# A minibinder against a bacterial TetR-family regulator

The starting design is a 91-residue minibinder that lays three strands against its target, a bacterial transcriptional regulator of the TetR family. All structures and binding effects described here are computed predictions, not experimental measurements.

Target sequence: MRLRGQKTTYHHGDLRRGLMEAAMTLIDIRGRHALTMREAARRAGVSEAAPYRHFANLDELLGAVAIEGYEILIDDLEAVGSAKAVRETYLAFARDFPGRYELMFGRLGDRKSATKRKRLAAEVAELTERAGGLAALHGEASLALAGLTP

Starting design: MEEEKRFIVDVLESLDENGNPVYDTLIIGYYKKKKSKRGRDIYQFIRLLLIKNPEKIEKVLEFLDKFDFAKLSLEEFKEIIKEAKNKYVKQ

On the binder's first two strands, L12, T25 and I27 gather around target I29, while D10 and D24 form salt bridges with target R43 and R30, respectively. The basic stretch from binder K34 to R40 faces an acidic patch that includes target E71, D75 and E78. Binder F7, L61 and L64 meet the target's N-terminal tail. Below, residues belong to the binder unless assigned to the target.

## Y43H

Y43, on the third strand, rests against target R17. With histidine in its place, predicted affinity is essentially unchanged. H43 keeps the contact and adds a hydrogen bond to the same arginine, while I8 parts from target T9. Either ring seems acceptable, and the starting sequence remains the working design.

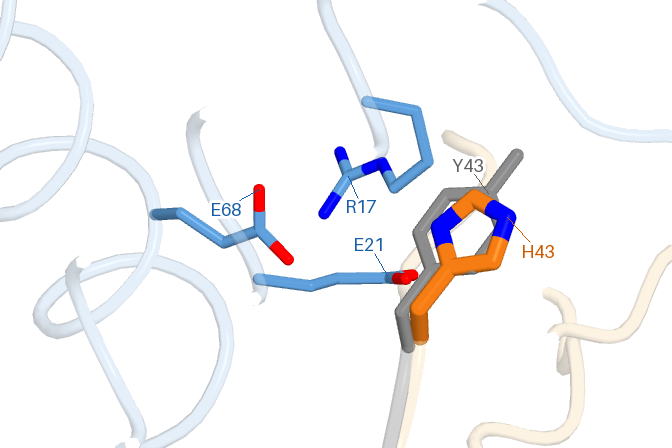
Y43H beside target R17, E21 and E68, with the old side chain gray, the new one orange and target residues blue. The close-ups each come from a single predicted structure, whose polar contacts are dashed; the text goes by what most predictions agree on, which may be fewer bonds.

## R6Q/Y23E/K37Y

Loop residue R6 forms a salt bridge with target E21, second-strand Y23 grazes the tail, and loop residue K37 hydrogen-bonds to target D75 and E78. The candidate is far inferior by the score. It cannot be placed reliably on the target. Removing two positive charges near acidic residues may contribute, though no replacement can be singled out.

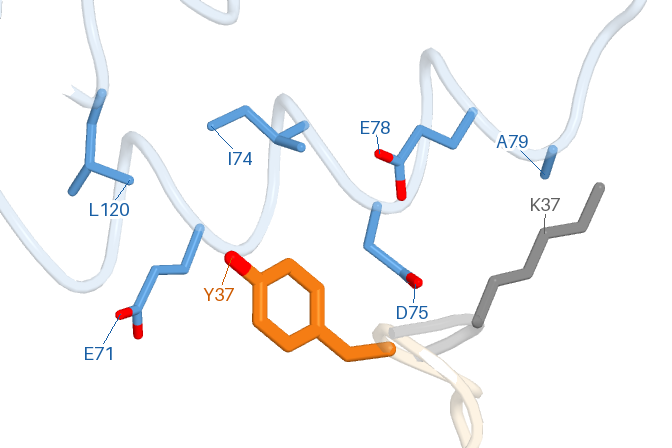
K37Y among target residues including D75, E78 and A79.

## D10N

On the first strand, D10 pairs its carboxylate with target R43. Predicted affinity decreases with asparagine, and the binding arrangement becomes uncertain. Because the amide is similar in size but neutral, the charge is probably what matters here.

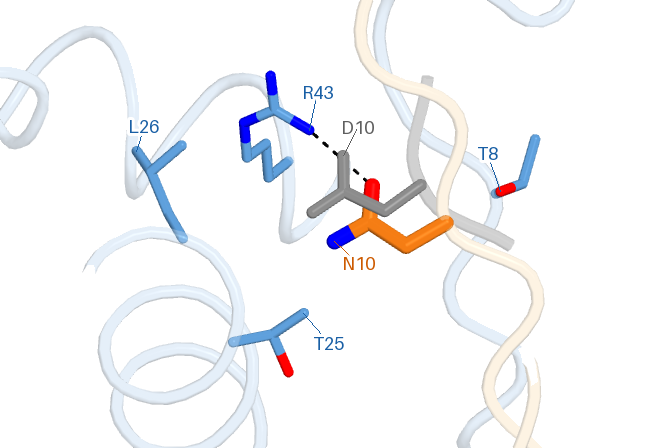
D10N with target T8, T25, L26 and R43.

## K37R

K37 hydrogen-bonds through its backbone to target D75 and also bonds to the backbone of target E78. Arginine increases predicted affinity and enters the working design. R37 keeps the first bond and trades the second for packing against target E78 and A79. Its broad guanidinium group plausibly covers more surface while preserving a charge suited to the acidic patch.

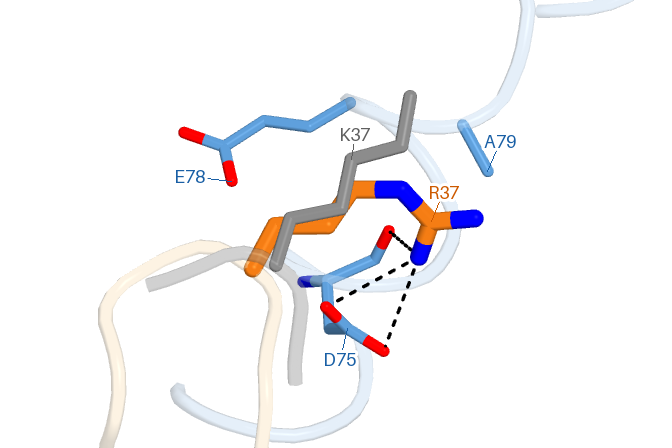
K37R beside target D75, E78 and A79.

## K34Q/R37M

K34, on the second strand, forms a salt bridge with target D75, and R37 lies over target E78 and A79. This pair is inferior by the score. Q34 only skims its former partner, M37 loses target A79, and the binder shifts, separating F7 from target Y10. Weaker charge complementarity is a likely cause.

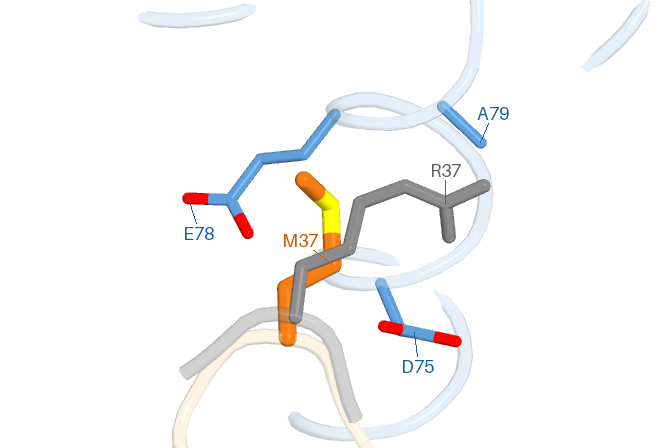
R37M beside target D75, E78 and A79.

## I8Y/V9I/K34E

In the first strand, I8 touches target T9 and V9 shares a backbone hydrogen bond with target T8; farther along, K34 pairs with target D75. Predicted affinity decreases, and no dependable pose emerges. Glutamate could be repelled by the acidic patch, but the bulkier strand residues may also interfere.

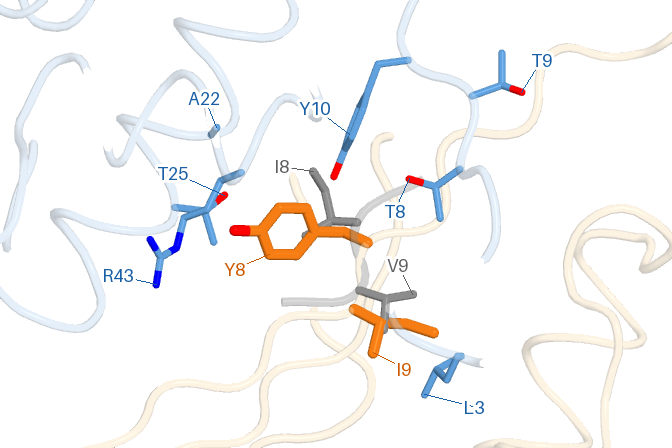
I8Y/V9I near target T8, T9 and Y10.

## R40K/Y43H/Q44K

All three positions lie on the third strand. R40 forms a salt bridge with target E71, Y43 contacts target R17 and E68, and Q44 just reaches target D76. Predicted affinity increases greatly, and all three replacements are carried forward.

K44 lies against target I72 and forms salt bridges with target D75 and D76. H43 preserves the tyrosine's contacts, whereas K40 loses its bridge and approaches the like-charged target K116. The binder shifts, releasing F7 from target Y10. K44 offers the most plausible explanation, since Y43H alone made little difference earlier, but its effect is not isolated.

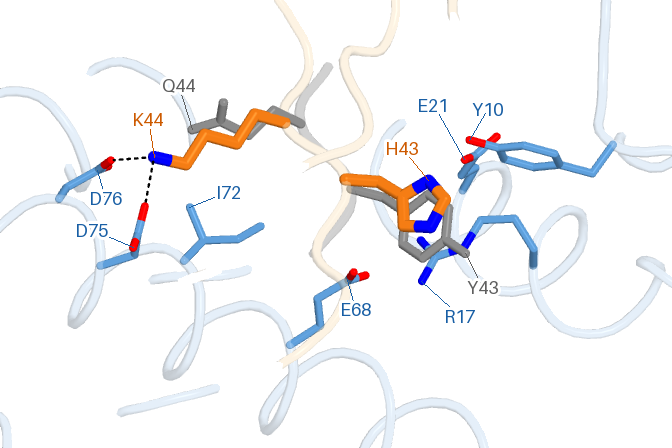
Y43H/Q44K with target R17, E68, I72, D75 and D76.

## T25V/I27Q

Second-strand residues T25 and I27 both lean on target I29. The candidate is superior by the score and becomes the working design. V25 maintains its contact, while Q27 touches the target only lightly. Nearby, D10 gains a hydrogen bond to target T25, and the V11 backbone gains one to target R43. Valine may suit its nonpolar partner better, or the pair may let the first strand settle closer.

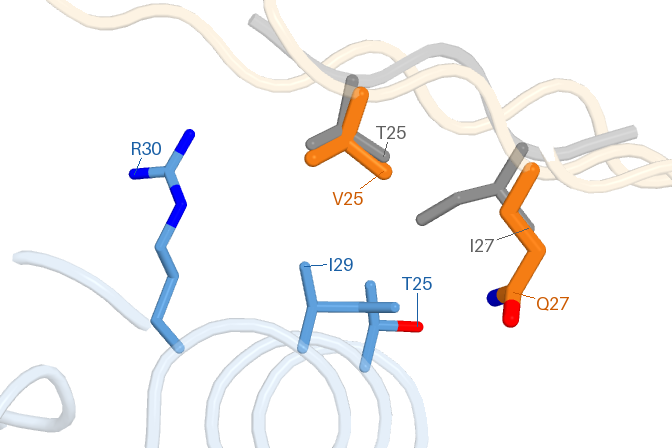
T25V/I27Q facing target T25, I29 and R30.

## V9I

In the working design, V9 makes only glancing contact with target K7, T8 and T9. Isoleucine leaves predicted affinity about level and is not retained. I9 forms backbone hydrogen bonds with target T8, but these bring no evident benefit.

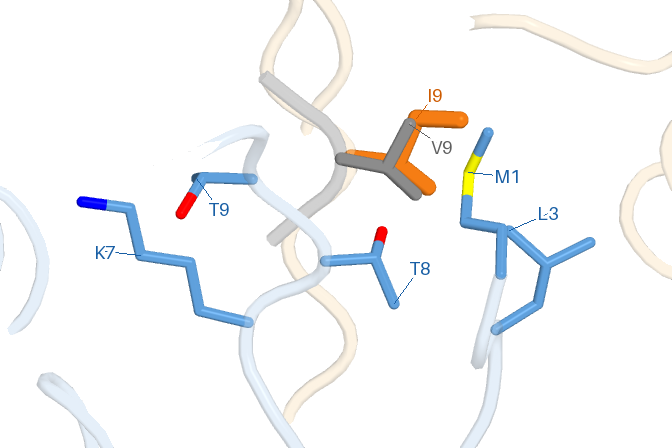
V9I alongside target K7, T8 and T9.

## V9I/K52R/A70S

V9 brushes the tail; in the loops, K52 has no lasting partner and A70 grazes target Y10. By the score, the candidate roughly ties with the working design, which stays. R52 hydrogen-bonds to the backbone of target I29, I9 remains marginal, S70 makes no stable contact, and D10 loses its packing against target T25. Small gains and losses may cancel.

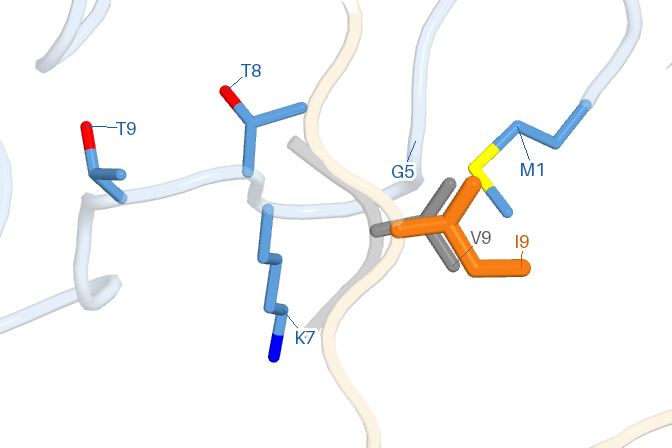
V9I with target G5, K7, T8 and T9.

## I8R/V9N/H43D

I8 and V9 touch the target lightly, while H43 rests on target R17 and bonds through its backbone to target E68. Predicted affinity decreases sharply, and the modelled complex has no trustworthy geometry. An aspartate near target E21 and E68 may be unfavorable, and losing two β-branched residues could weaken the first strand.

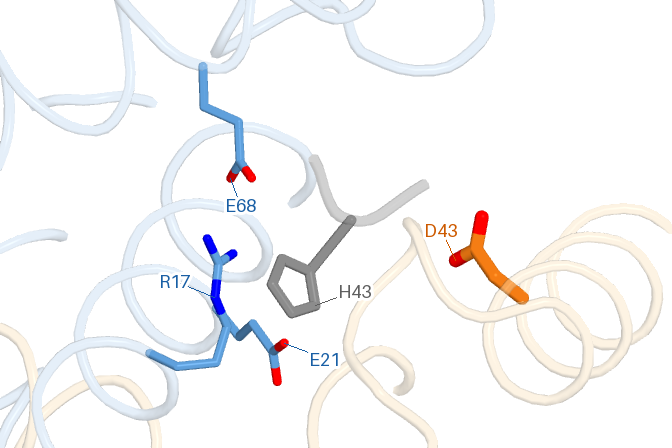
H43D laid onto the working design's pose, near target R17, E21 and E68.

## V9P/K40A

V9 sits loosely against the tail, and K40 lies close to target K116. The result is inferior by the score. A40 touches target E71 and removes the like-charge pairing, while P9 scarcely reaches target T9. Proline lacks a backbone NH and may disturb the strand, although losing a positive charge near the acidic patch could also count.

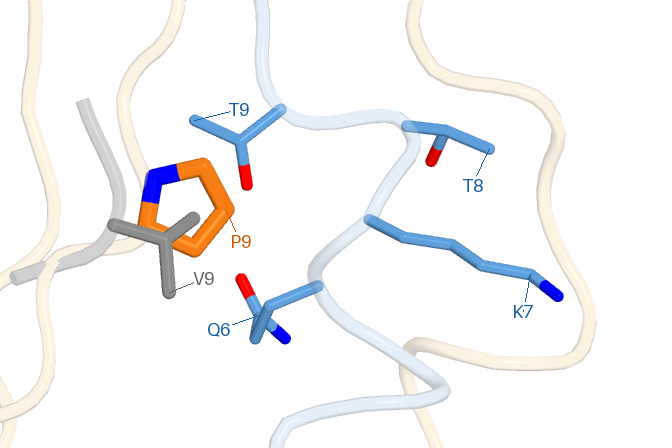
V9P beside target Q6, K7, T8 and T9.

## M1G/L15K/D65Q

Neither terminal M1 nor first-strand L15 contacts the target consistently, and D65, on the first helix, grazes target K7. Predicted affinity increases, so the working design takes all three.

G1 and K15 remain without partners, and Q65 only brushes target L3 and R4. The pose shifts, however, and the backbones of K66 and F69 gain hydrogen bonds to target R4, as does that of V9 to target Q6. A better-seated tail may explain the gain, but the contacts do not show which replacement causes it.

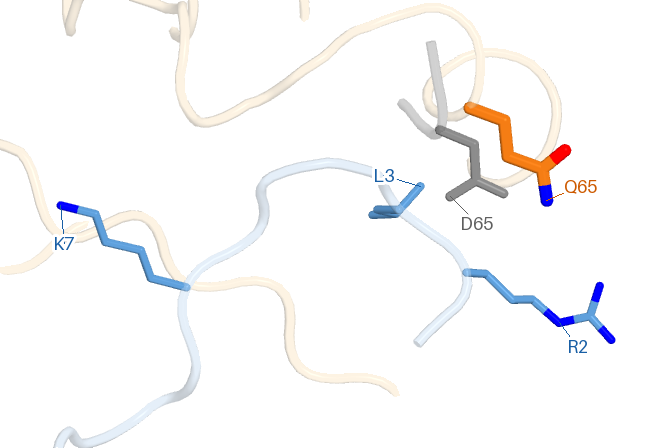
D65Q near target R2, L3 and K7.

## F7Y/F45W/D68F

F7 skims target K7, third-strand F45 meets target F97, and loop residue D68 lies against target R4. Together the replacements decrease predicted affinity. W45 keeps its aromatic partner, but Y7 and F68 find none. As the binder shifts, V9 and D10 lose their hydrogen bonds to target Q6 and T25, suggesting a less secure first strand.

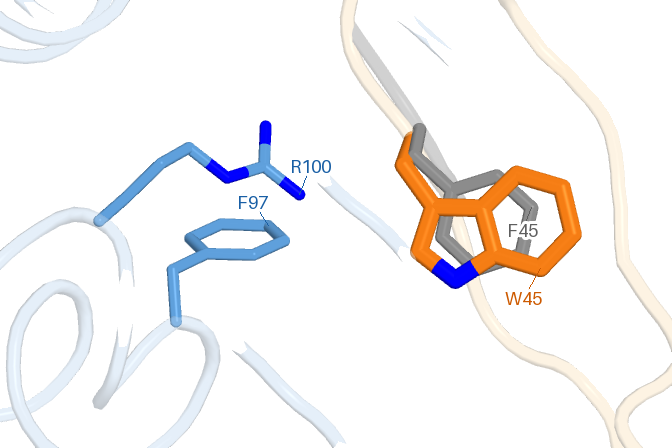
F45W with target F97 and R100.

## D68F

Here D68, which contacts target R4, is replaced alone. The candidate is inferior by the score. F68 settles against target M1 and L3, the pose moves, and the V9 and K66 backbone bonds to the tail disappear. The new hydrophobic contact apparently fails to make up for the arrangement that aspartate supports beside the arginine.

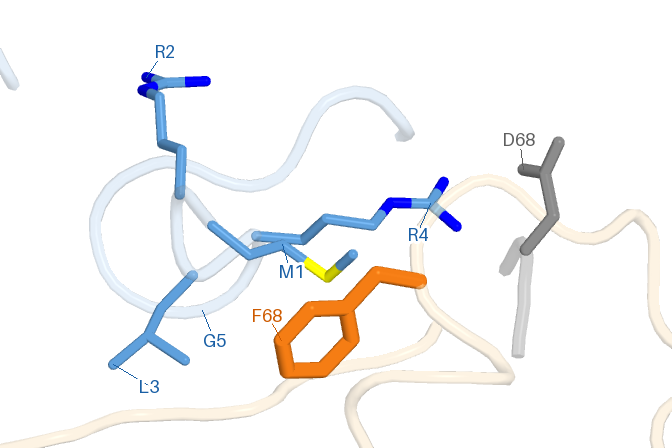
D68F against target residues M1 through G5.

## D10A/E13D/I42M

D10 engages target T25 and R43, the backbone of first-strand E13 bonds to target R30, and third-strand I42 covers target I72 and D75. A large decrease in predicted affinity follows. D13 adds a salt bridge to target R42 and M42 extends to target E71, but A10 loses both the salt bridge and the hydrogen bond, and H43 loses its bond to target E68. Given D10N, the missing carboxylate is the leading suspect.

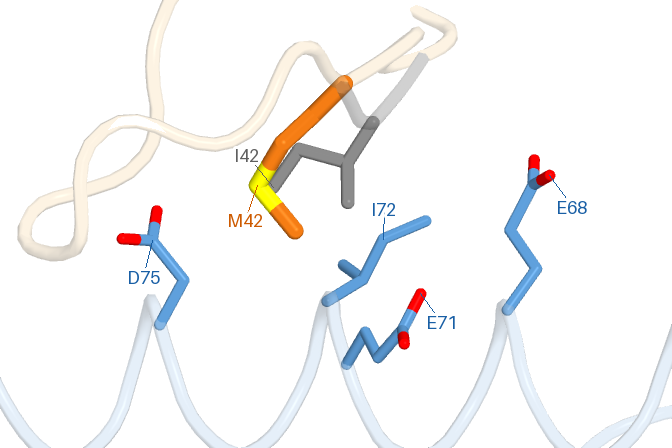
I42M among target E68, E71, I72 and D75.

## V25L/S36N

On the second strand, V25 touches target I29 and S36 fits against target D75. These larger side chains prove inferior by the score. L25 keeps its partner, but Q27 loses it, and N36 hardly reaches target D75. R37 and R38 also lose polar links to target D75 and E78, respectively. The extra bulk may unsettle neighboring residues.

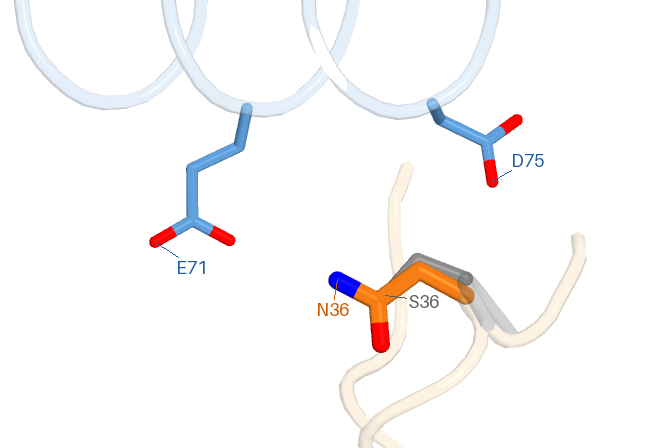
S36N beside target E71 and D75.

## K34R/F45W/D68S

K34 pairs with target D75, F45 with target F97, and D68 with target R4. Predicted affinity decreases. R34 and W45 preserve their contacts, whereas S68 disengages. Q27 gains a hydrogen bond to target T25, but D10 loses its own, and V9 loses its bond to target Q6. Removing D68 is a plausible cause, though both candidates containing W45 share these first-strand losses.

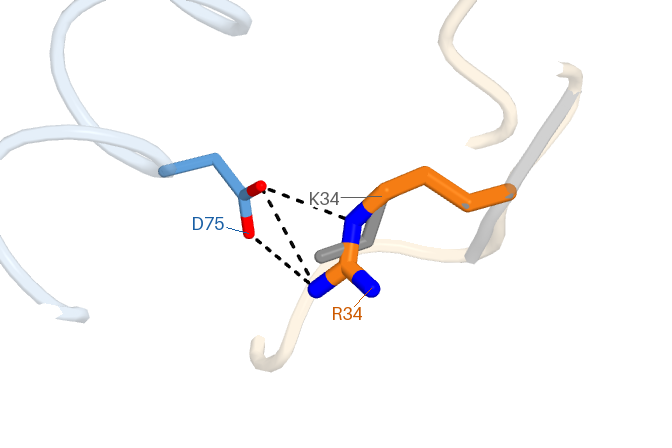
K34R facing target D75.

## What the target wants from a binder

The best design overall carries M1G/L15K/T25V/I27Q/K37R/R40K/Y43H/Q44K/D65Q and is far superior to the starting design by the score.

Final design: GEEEKRFIVDVLESKDENGNPVYDVLQIGYYKKKKSRRGKDIHKFIRLLLIKNPEKIEKVLEFLQKFDFAKLSLEEFKEIIKEAKNKYVKQ

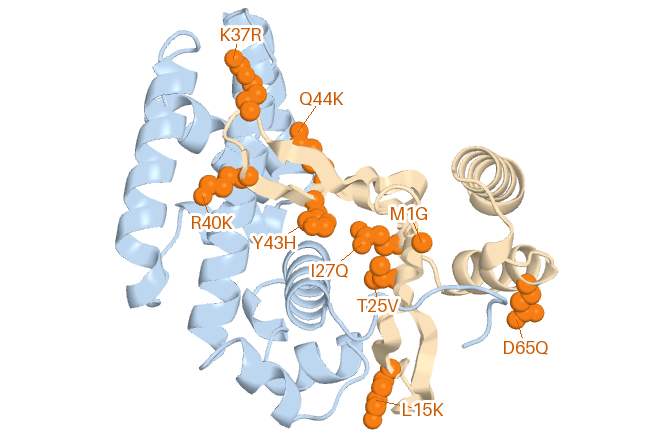
The final complex, with the target pale blue, the binder pale orange and side chains that differ from the start as orange spheres.

The predictions favor positive side chains over the target's acidic patch: K34 and K44 at target D75, with K44 also reaching target D76, and R37 and R38 at target E78. Arginine at 37 has the support of a single replacement. Opposite target R43, they favor a negative charge at position 10, where even asparagine falls short.

Around these charges, the favored design uses compact V25 against target I29, small S36 against target D75, nonpolar I42 against target I72, and aromatic F45 against target F97. Histidine or tyrosine serves at 43. The target's tail is held largely by backbone hydrogen bonds from V9, K66, F69 and A70, with D68 beside target R4.

The predictions argue against neutralizing D10 or putting phenylalanine at 68. Less certainly, because the replacements come in groups, they disfavor removing positive charge at 34 and 37, proline at 9, aspartate at 43, and added bulk at 25, 36 or 45. A new contact does not by itself raise predicted affinity, so each replacement is best judged by what the whole interface gains and loses.